Client: An isoleucine set among acidic residues marks this site on a SiaC family regulatory phosphoprotein domain-containing protein from the Bacteroidota/Chlorobiota group. My binder is a nanobody.

The target sequence is: MEVIKIIGTDDTPSVTLDAQNEIFEISGRSLPEDVAAFYEPILDWLDRYAEEPNEKTVFNFKLVYFNTASSKLILDILLKLEEMHEDDKEILIRWHFPEDDEDMEEAGEEYADIVEVPFEQVSYSLD

The starting nanobody is: DVQLVESGGGLVQPGGSLRLSCAASESIAGVRGMAWYRQGPGEQRELVAVIATEDLIYYADSVKGRFTISRDNAKNMVYLLMSNLRPEDTAVYYCNRRGGGPWGQGTQVTVSS

A model of the two together, with the target as the first chain:
Amino acid sequence: MEVIKIIGTDDTPSVTLDAQNEIFEISGRSLPEDVAAFYEPILDWLDRYAEEPNEKTVFNFKLVYFNTASSKLILDILLKLEEMHEDDKEILIRWHFPEDDEDMEEAGEEYADIVEVPFEQVSYSLD
Amino acid sequence: DVQLVESGGGLVQPGGSLRLSCAASESIAGVRGMAWYRQGPGEQRELVAVIATEDLIYYADSVKGRFTISRDNAKNMVYLLMSNLRPEDTAVYYCNRRGGGPWGQGTQVTVSS
Repeated sequence: MEVIKIIGTDDTPSVTLDAQNEIFEISGRSLPEDVAAFYEPILDWLDRYAEEPNEKTVFNFKLVYFNTASSKLILDILLKLEEMHEDDKEILIRWHFPEDDEDMEEAGEEYADIVEVPFEQVSYSLD
Repeated sequence: DVQLVESGGGLVQPGGSLRLSCAASESIAGVRGMAWYRQGPGEQRELVAVIATEDLIYYADSVKGRFTISRDNAKNMVYLLMSNLRPEDTAVYYCNRRGGGPWGQGTQVTVSS
């Protein structure tokens, strides 16, 4: 399985998808100019990963901001992971949020309410 | 618990269209995600589409571009507009809230080949 490593910018998140080393992370800010083009390789990677996923996948979101267009692609990612969970693979979504960021905490709660995959919210300190 | 009644199914030729309706017994305005599922002969129930808001919608790859989910919170209704139907779309279709709840009877869609 190939490795995705995308270095983030002020407007696009960092992404690491590495099945062998068990690293699945999207972090930073997500407001790409072409959201579909940015996320397409990630969604394509997940489609291939789903053919023979690891027995356990912990997928980490550590976003500090995302726009409405990105919210749709994040849901697509979450529901692809839900499909693997329905196929008896262990999946855990870990949603990280700064402890004083009520908007990011609420966003995680909203996704947790609409997906049917284990979903854990984890606060962190910016210091 | 909210009861859900599906309707609008039927027999249709390949390439045809159907509009499924889901009537809820109580308000769905506070329900973040509503969904349509389907179960084909001998298959497990699978997710077809999810709607949280008009801007937050998911479609399974098998139906993307052909099906449209919508909701009308004022009428407590969820809809599935199905276009360009194929024999493999033959299934019993169910609606439900995400996160669980009792299943309704479903509505049969049959696409003759």

How do they meet?

Consultant: All the structures and outcomes here are computed predictions, not laboratory measurements. Numbering runs sequentially along each chain, with no antibody scheme.

That isoleucine is the target's I114. The binder's A52 and R98 rest against it, and R98 also forms salt bridges with target E82 and E116. Nearby, binder R32 pairs with target D113, and the backbone of binder G99 hydrogen-bonds to E116. The binder's D55, L56 and Y58 lie along the target's helical stretch from T68 to L79, while framework D61 pairs with target K80 but sits near the like-charged D47.

Client: The first trial is Y58N, in the binder's CDR2. What is its impact on binding strength?

Consultant: Predicted binding strength increases. The tyrosine lies against target D76 and L79. Asparagine keeps L79, adds L75 and hydrogen-bonds to D76. An amide is a good donor to a carboxylate, which may explain the gain. This becomes the parent sequence, on which further edits are made.

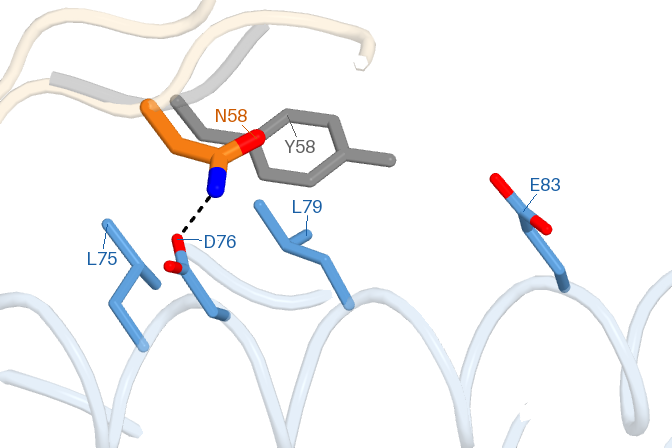
Y58N, with the old side chain in gray, the new one in orange, and target L75, D76, L79 and E83 in blue. Throughout, dashed lines are the polar contacts of just the one model drawn; the discussion ignores those that don't recur across predictions.

Client: Is binding gained or reduced with R98K, in CDR3?

Consultant: Greatly reduced, the prediction says. In the parent, arginine pairs with target E82, hydrogen-bonds to the I114 backbone and lies against I114 and E116. With lysine, no reliable bound arrangement emerges. The charge is conserved, so arginine's reach and flat, hydrogen-bonding tip probably matter. R98 stays.

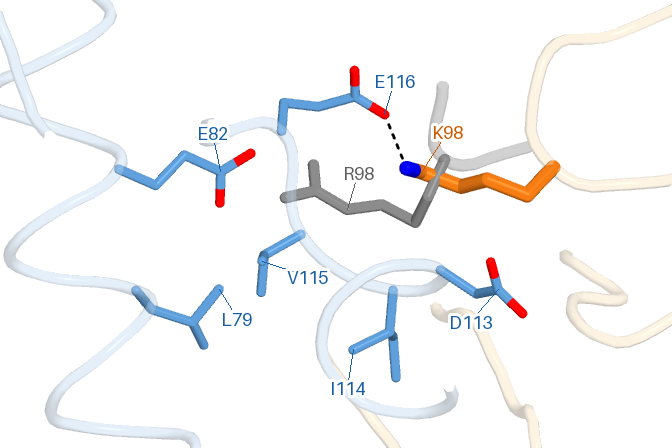
R98K, shown with target residues including E82, I114 and E116.

Client: Suppose R97F were present, next door in CDR3. Would the nanobody become a poorer binder?

Consultant: Yes, it is predicted to be a far poorer one. R97 only grazes target E116, yet the phenylalanine variant cannot be placed on the target with confidence. Direct contacts don't explain this, though the arginine may support the loop's shape. The edit is dropped.

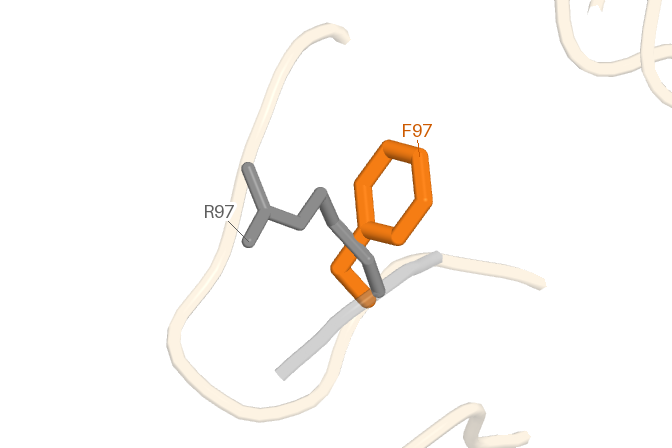
R97F laid onto the earlier design's pose, with no target residue close enough to draw.

Client: Can you tell me whether A52F, in CDR2, improves or worsens binding?

Consultant: It worsens predicted binding severely. Alanine's methyl group sits against target I114, and with phenylalanine the complex becomes uncertain. Both side chains are hydrophobic, so the likely problem is too little room for a ring. The parent keeps A52.

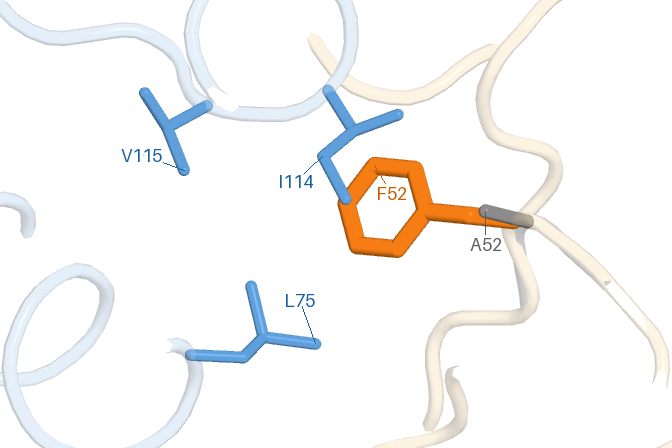
A52F laid onto the earlier design's pose, beside target L75, I114 and V115.

Client: I need a short answer on G99A, in CDR3: what is the expected effect?

Consultant: It is expected to diminish binding. Glycine and alanine make the same backbone hydrogen bond to target E116, so the contacts show no cause. Perhaps the methyl restricts the loop while reaching nothing new. Alanine is not adopted.

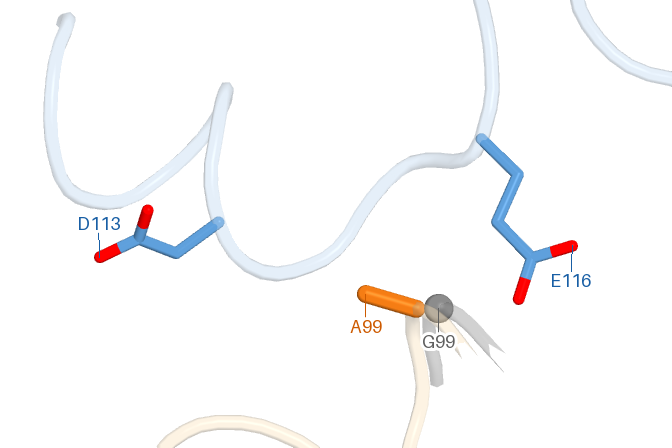
G99A, with target D113 and E116.

Client: Is binding lower or higher after G99K, at the same position?

Consultant: Higher, as modelled. Lysine retains the backbone bond to target E116, lies against D113 and E116, and hydrogen-bonds to the A112 backbone. A longer, positive side chain plausibly suits this acidic patch, engaging it where alanine cannot. The parent sequence now carries Y58N/G99K.

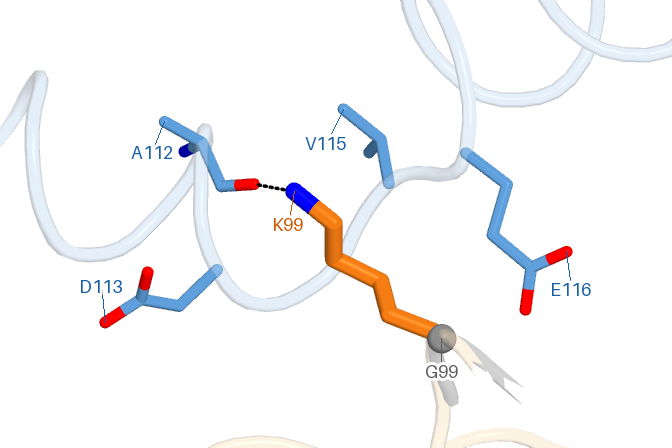
G99K, with target A112, D113, V115 and E116.

Client: What does the CDR3 pair R98Y/K99N do to binding strength?

Consultant: Computed binding strength falls sharply. In the parent, R98 forms salt bridges with target E82 and E116, while K99 reaches the A112 backbone. The variant has no dependable binding geometry. Removing positive charge opposite an acidic surface is a likely cause, but this trial cannot divide the loss between the edits. Neither is kept.

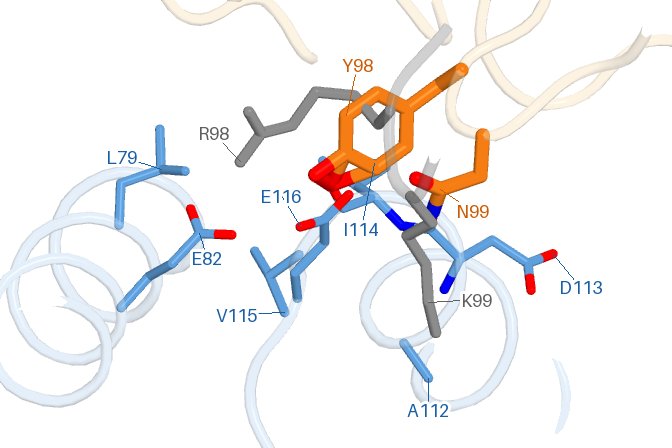
R98Y/K99N, with target residues including E82, A112, I114 and E116.

Client: Is binding gained or reduced with D55A/N58M, both in CDR2?

Consultant: Reduced, and by a large predicted margin. Binder D55 touches target T68, and binder N58 contacts L75 and L79 while bonding to D76. Alanine is shorter than aspartate, and methionine's side chain cannot donate that bond. With no trustworthy model of the variant complex, either edit or both could be responsible. The parent is unchanged.

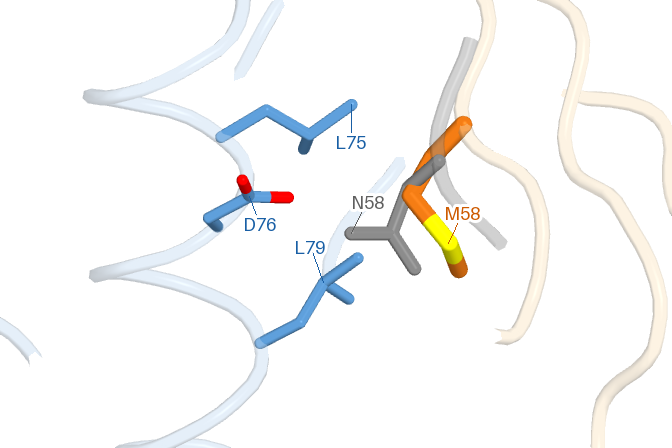
The N58M edit, with target L75, D76 and L79.

Client: Suppose CDR3 carried R98N. Would that make a poorer binder?

Consultant: Yes, a much poorer one in the prediction. The nanobody no longer finds a convincing position on the target. Asparagine is neutral, so it cannot replace the salt bridges to target E82 and E116, and it is probably too short to cover I114 as arginine does. Together with the lysine result, this suggests that the position needs arginine's particular shape. R98 remains.

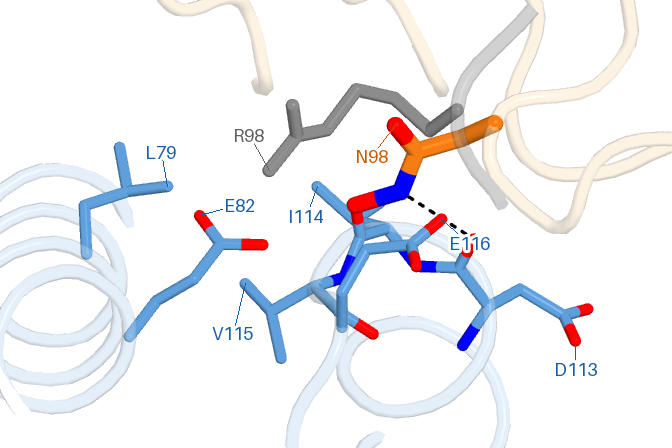
R98N, with target residues including E82, I114 and E116.

Client: Does V50I/N58W, in CDR2, improve or worsen binding?

Consultant: It improves predicted binding. Valine scarcely reaches target L79, whereas the larger isoleucine settles against it. Tryptophan gives up asparagine's hydrogen bond to target D76 but spreads over L75, D76 and L79. Fuller burial of those leucines may outweigh the lost bond, although neither edit can be credited alone. Both enter the parent sequence.

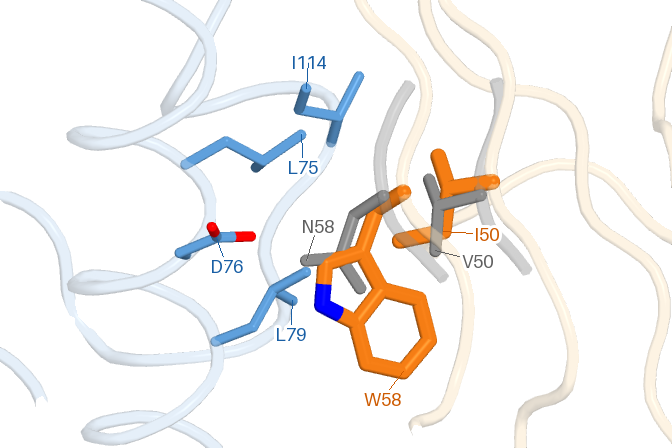
V50I/N58W, with target L75, D76, L79 and I114.

Client: Briefly, what effect should I expect from K99H, in CDR3?

Consultant: It is expected to enhance binding. Histidine preserves lysine's contacts with target A112, D113 and E116 and adds a hydrogen bond to the V115 backbone. Binder A52 also regains contact with I114. Since histidine is usually neutral, hydrogen-bond geometry seems to count for more here than charge. The parent now holds I50, W58 and H99.

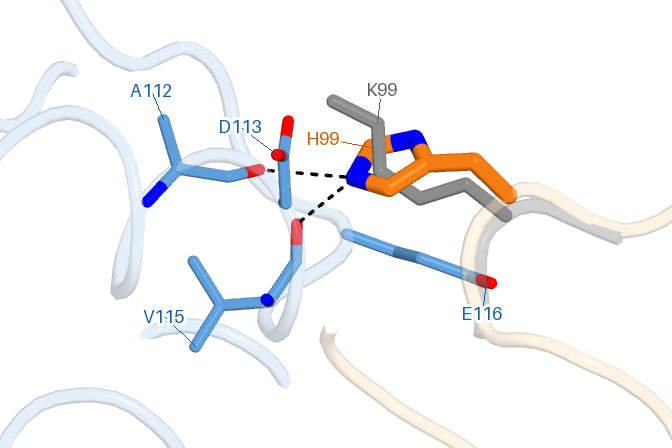
K99H, with target A112, D113, V115 and E116.

Client: Is binding lower or higher after I50P/R98K, spanning CDR2 and CDR3?

Consultant: Far lower, by prediction. In the parent, I50 contacts target L79 and I114, and R98 links E82, I114 and E116. The variant's placement is unresolved. R98K alone is already damaging in an earlier parent, so proline's share is unknown, though it could disturb the binder's strand. Both edits are discarded.

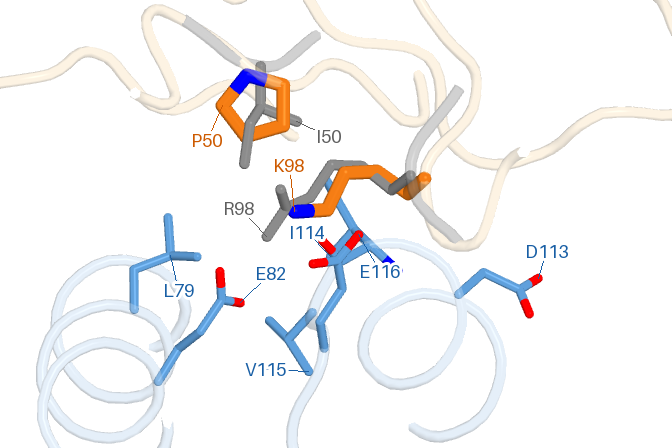
I50P/R98K, with target residues including L79, E82, I114 and E116.

Client: How does L56F, in CDR2, affect binding strength?

Consultant: Modelled binding strength decreases. Leucine sits against target S71, K72 and L75, and phenylalanine trades K72 for Y111 and I114. Elsewhere, binder R32 gains a salt bridge to E110 and binder W58 a hydrogen bond to D76, but R32 loses its bond to the E109 backbone and A52 leaves I114. The ring may shift the interface at a cost that the new contacts don't repay. L56 stays.

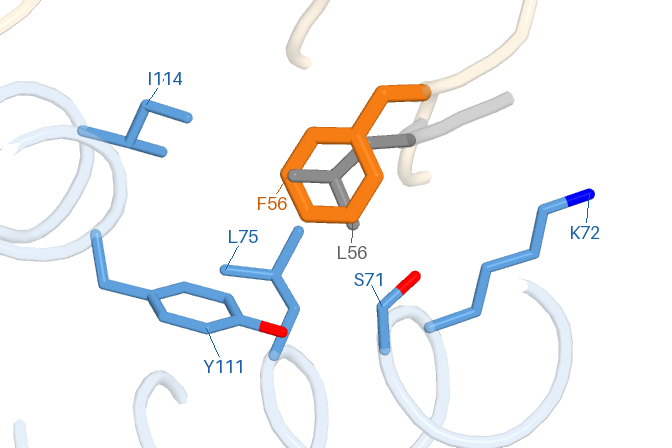
L56F, with target S71, K72, L75, Y111 and I114.

Client: Is binding gained or reduced with R32K, in CDR1?

Consultant: Neither; it is predicted to be about the same. Arginine lies along target E109, E110 and D113, bonding to the E109 backbone and pairing with D113. Lysine lets go of E109, still touches D113 and moves its salt bridge to E110. This acidic cluster apparently offers a positive side chain alternative partners. With no clear gain, the parent retains R32.

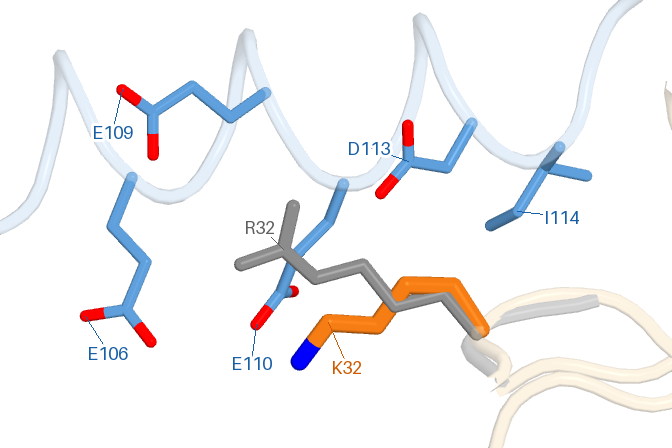
R32K, with target residues including E109, E110 and D113.

Client: Suppose L56A were present in CDR2. Would the nanobody bind more poorly?

Consultant: Yes, the expected loss is large. Leucine's contacts with target S71, K72 and L75 vanish, and alanine makes no lasting contact of its own. A new hydrogen bond from binder W58 to D76 doesn't compensate. With both a smaller and a larger residue faring worse, leucine seems well sized for this spot, and it stays.

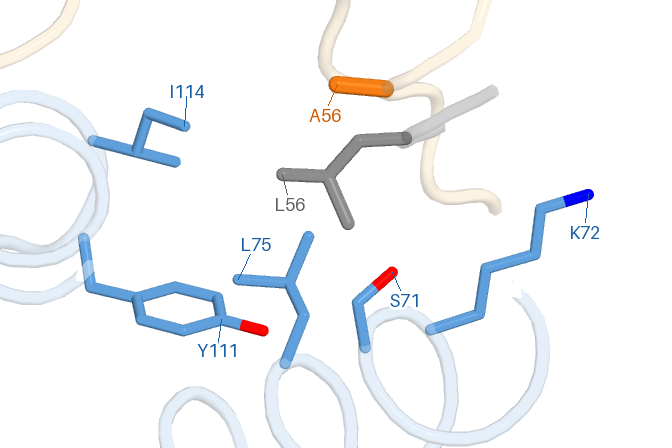
L56A, with target residues including S71, K72 and L75.

Client: Can you tell me whether G33T, in CDR1, improves or worsens binding?

Consultant: It worsens computed binding. Glycine only brushes target I114, while threonine presses against it and hydrogen-bonds to D113. Binder L56 also reaches I114, and H99 bonds to the D113 backbone. However, the neighboring R32 loses its D113 salt bridge and its bond to the E109 backbone, which may outweigh those additions. The parent keeps glycine.

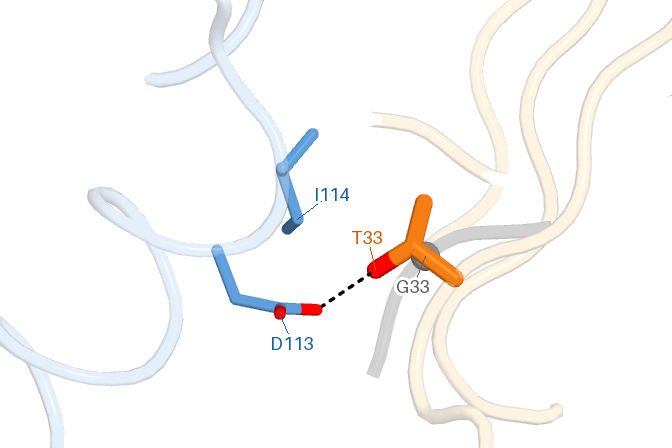
G33T, with target D113 and I114.

Client: What is the expected effect of G100F, in CDR3?

Consultant: It is expected to diminish binding greatly. Either residue makes only glancing contact with target E116, so the interface offers no explanation. The loop may need glycine's backbone freedom. The edit is not carried forward.

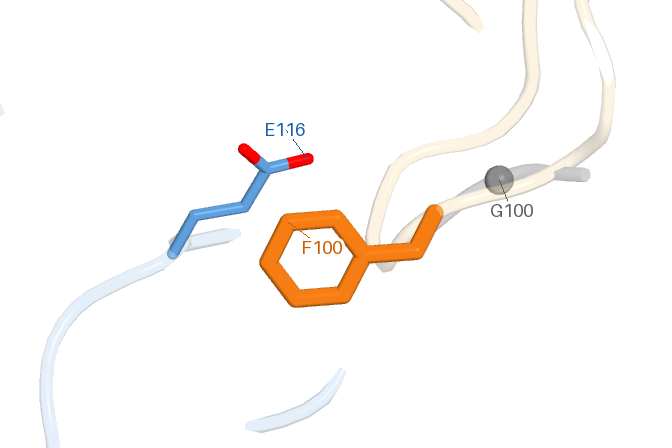
G100F, with target E116.

Client: Which design comes out best overall?

Consultant: The one carrying V50I/Y58W/G99H relative to the start. It is predicted to bind far better than the starting nanobody, and its interface is modelled with confidence.

Its sequence is: DVQLVESGGGLVQPGGSLRLSCAASESIAGVRGMAWYRQGPGEQRELVAIIATEDLIWYADSVKGRFTISRDNAKNMVYLLMSNLRPEDTAVYYCNRRHGGPWGQGTQVTVSS

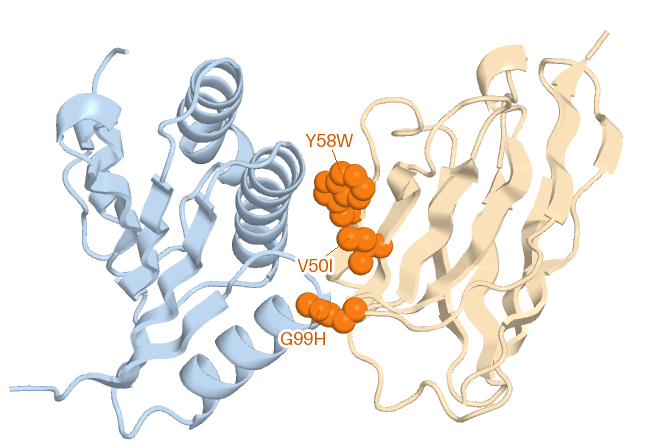
The whole final complex, with the target in pale blue, the binder in pale orange and the side chains of V50I/Y58W/G99H as orange spheres.

Client: So what does this target want from a binder?

Consultant: The predictions favor hydrophobic cover for target L75, L79 and I114, with positive charges and hydrogen bonds along the acidic border. In the binder's CDR2, that means a small alanine at 52, a medium-sized leucine at 56, and I50 with W58, which are supported as a pair.

In CDR3, they favor arginine at 98, joining target E82, E116 and the I114 backbone. Position 99 does best with a side chain that can hydrogen-bond to the target's backbone, histidine ahead of lysine. At CDR1 position 32, either arginine or lysine suits the acids E110 and D113.

They argue against replacing R98, even with lysine, putting a bulky ring at 52, or shrinking or enlarging L56. They also favor leaving the binder's G33, R97 and G100 alone: these hardly touch the target, yet the edit tried at each lowers predicted binding.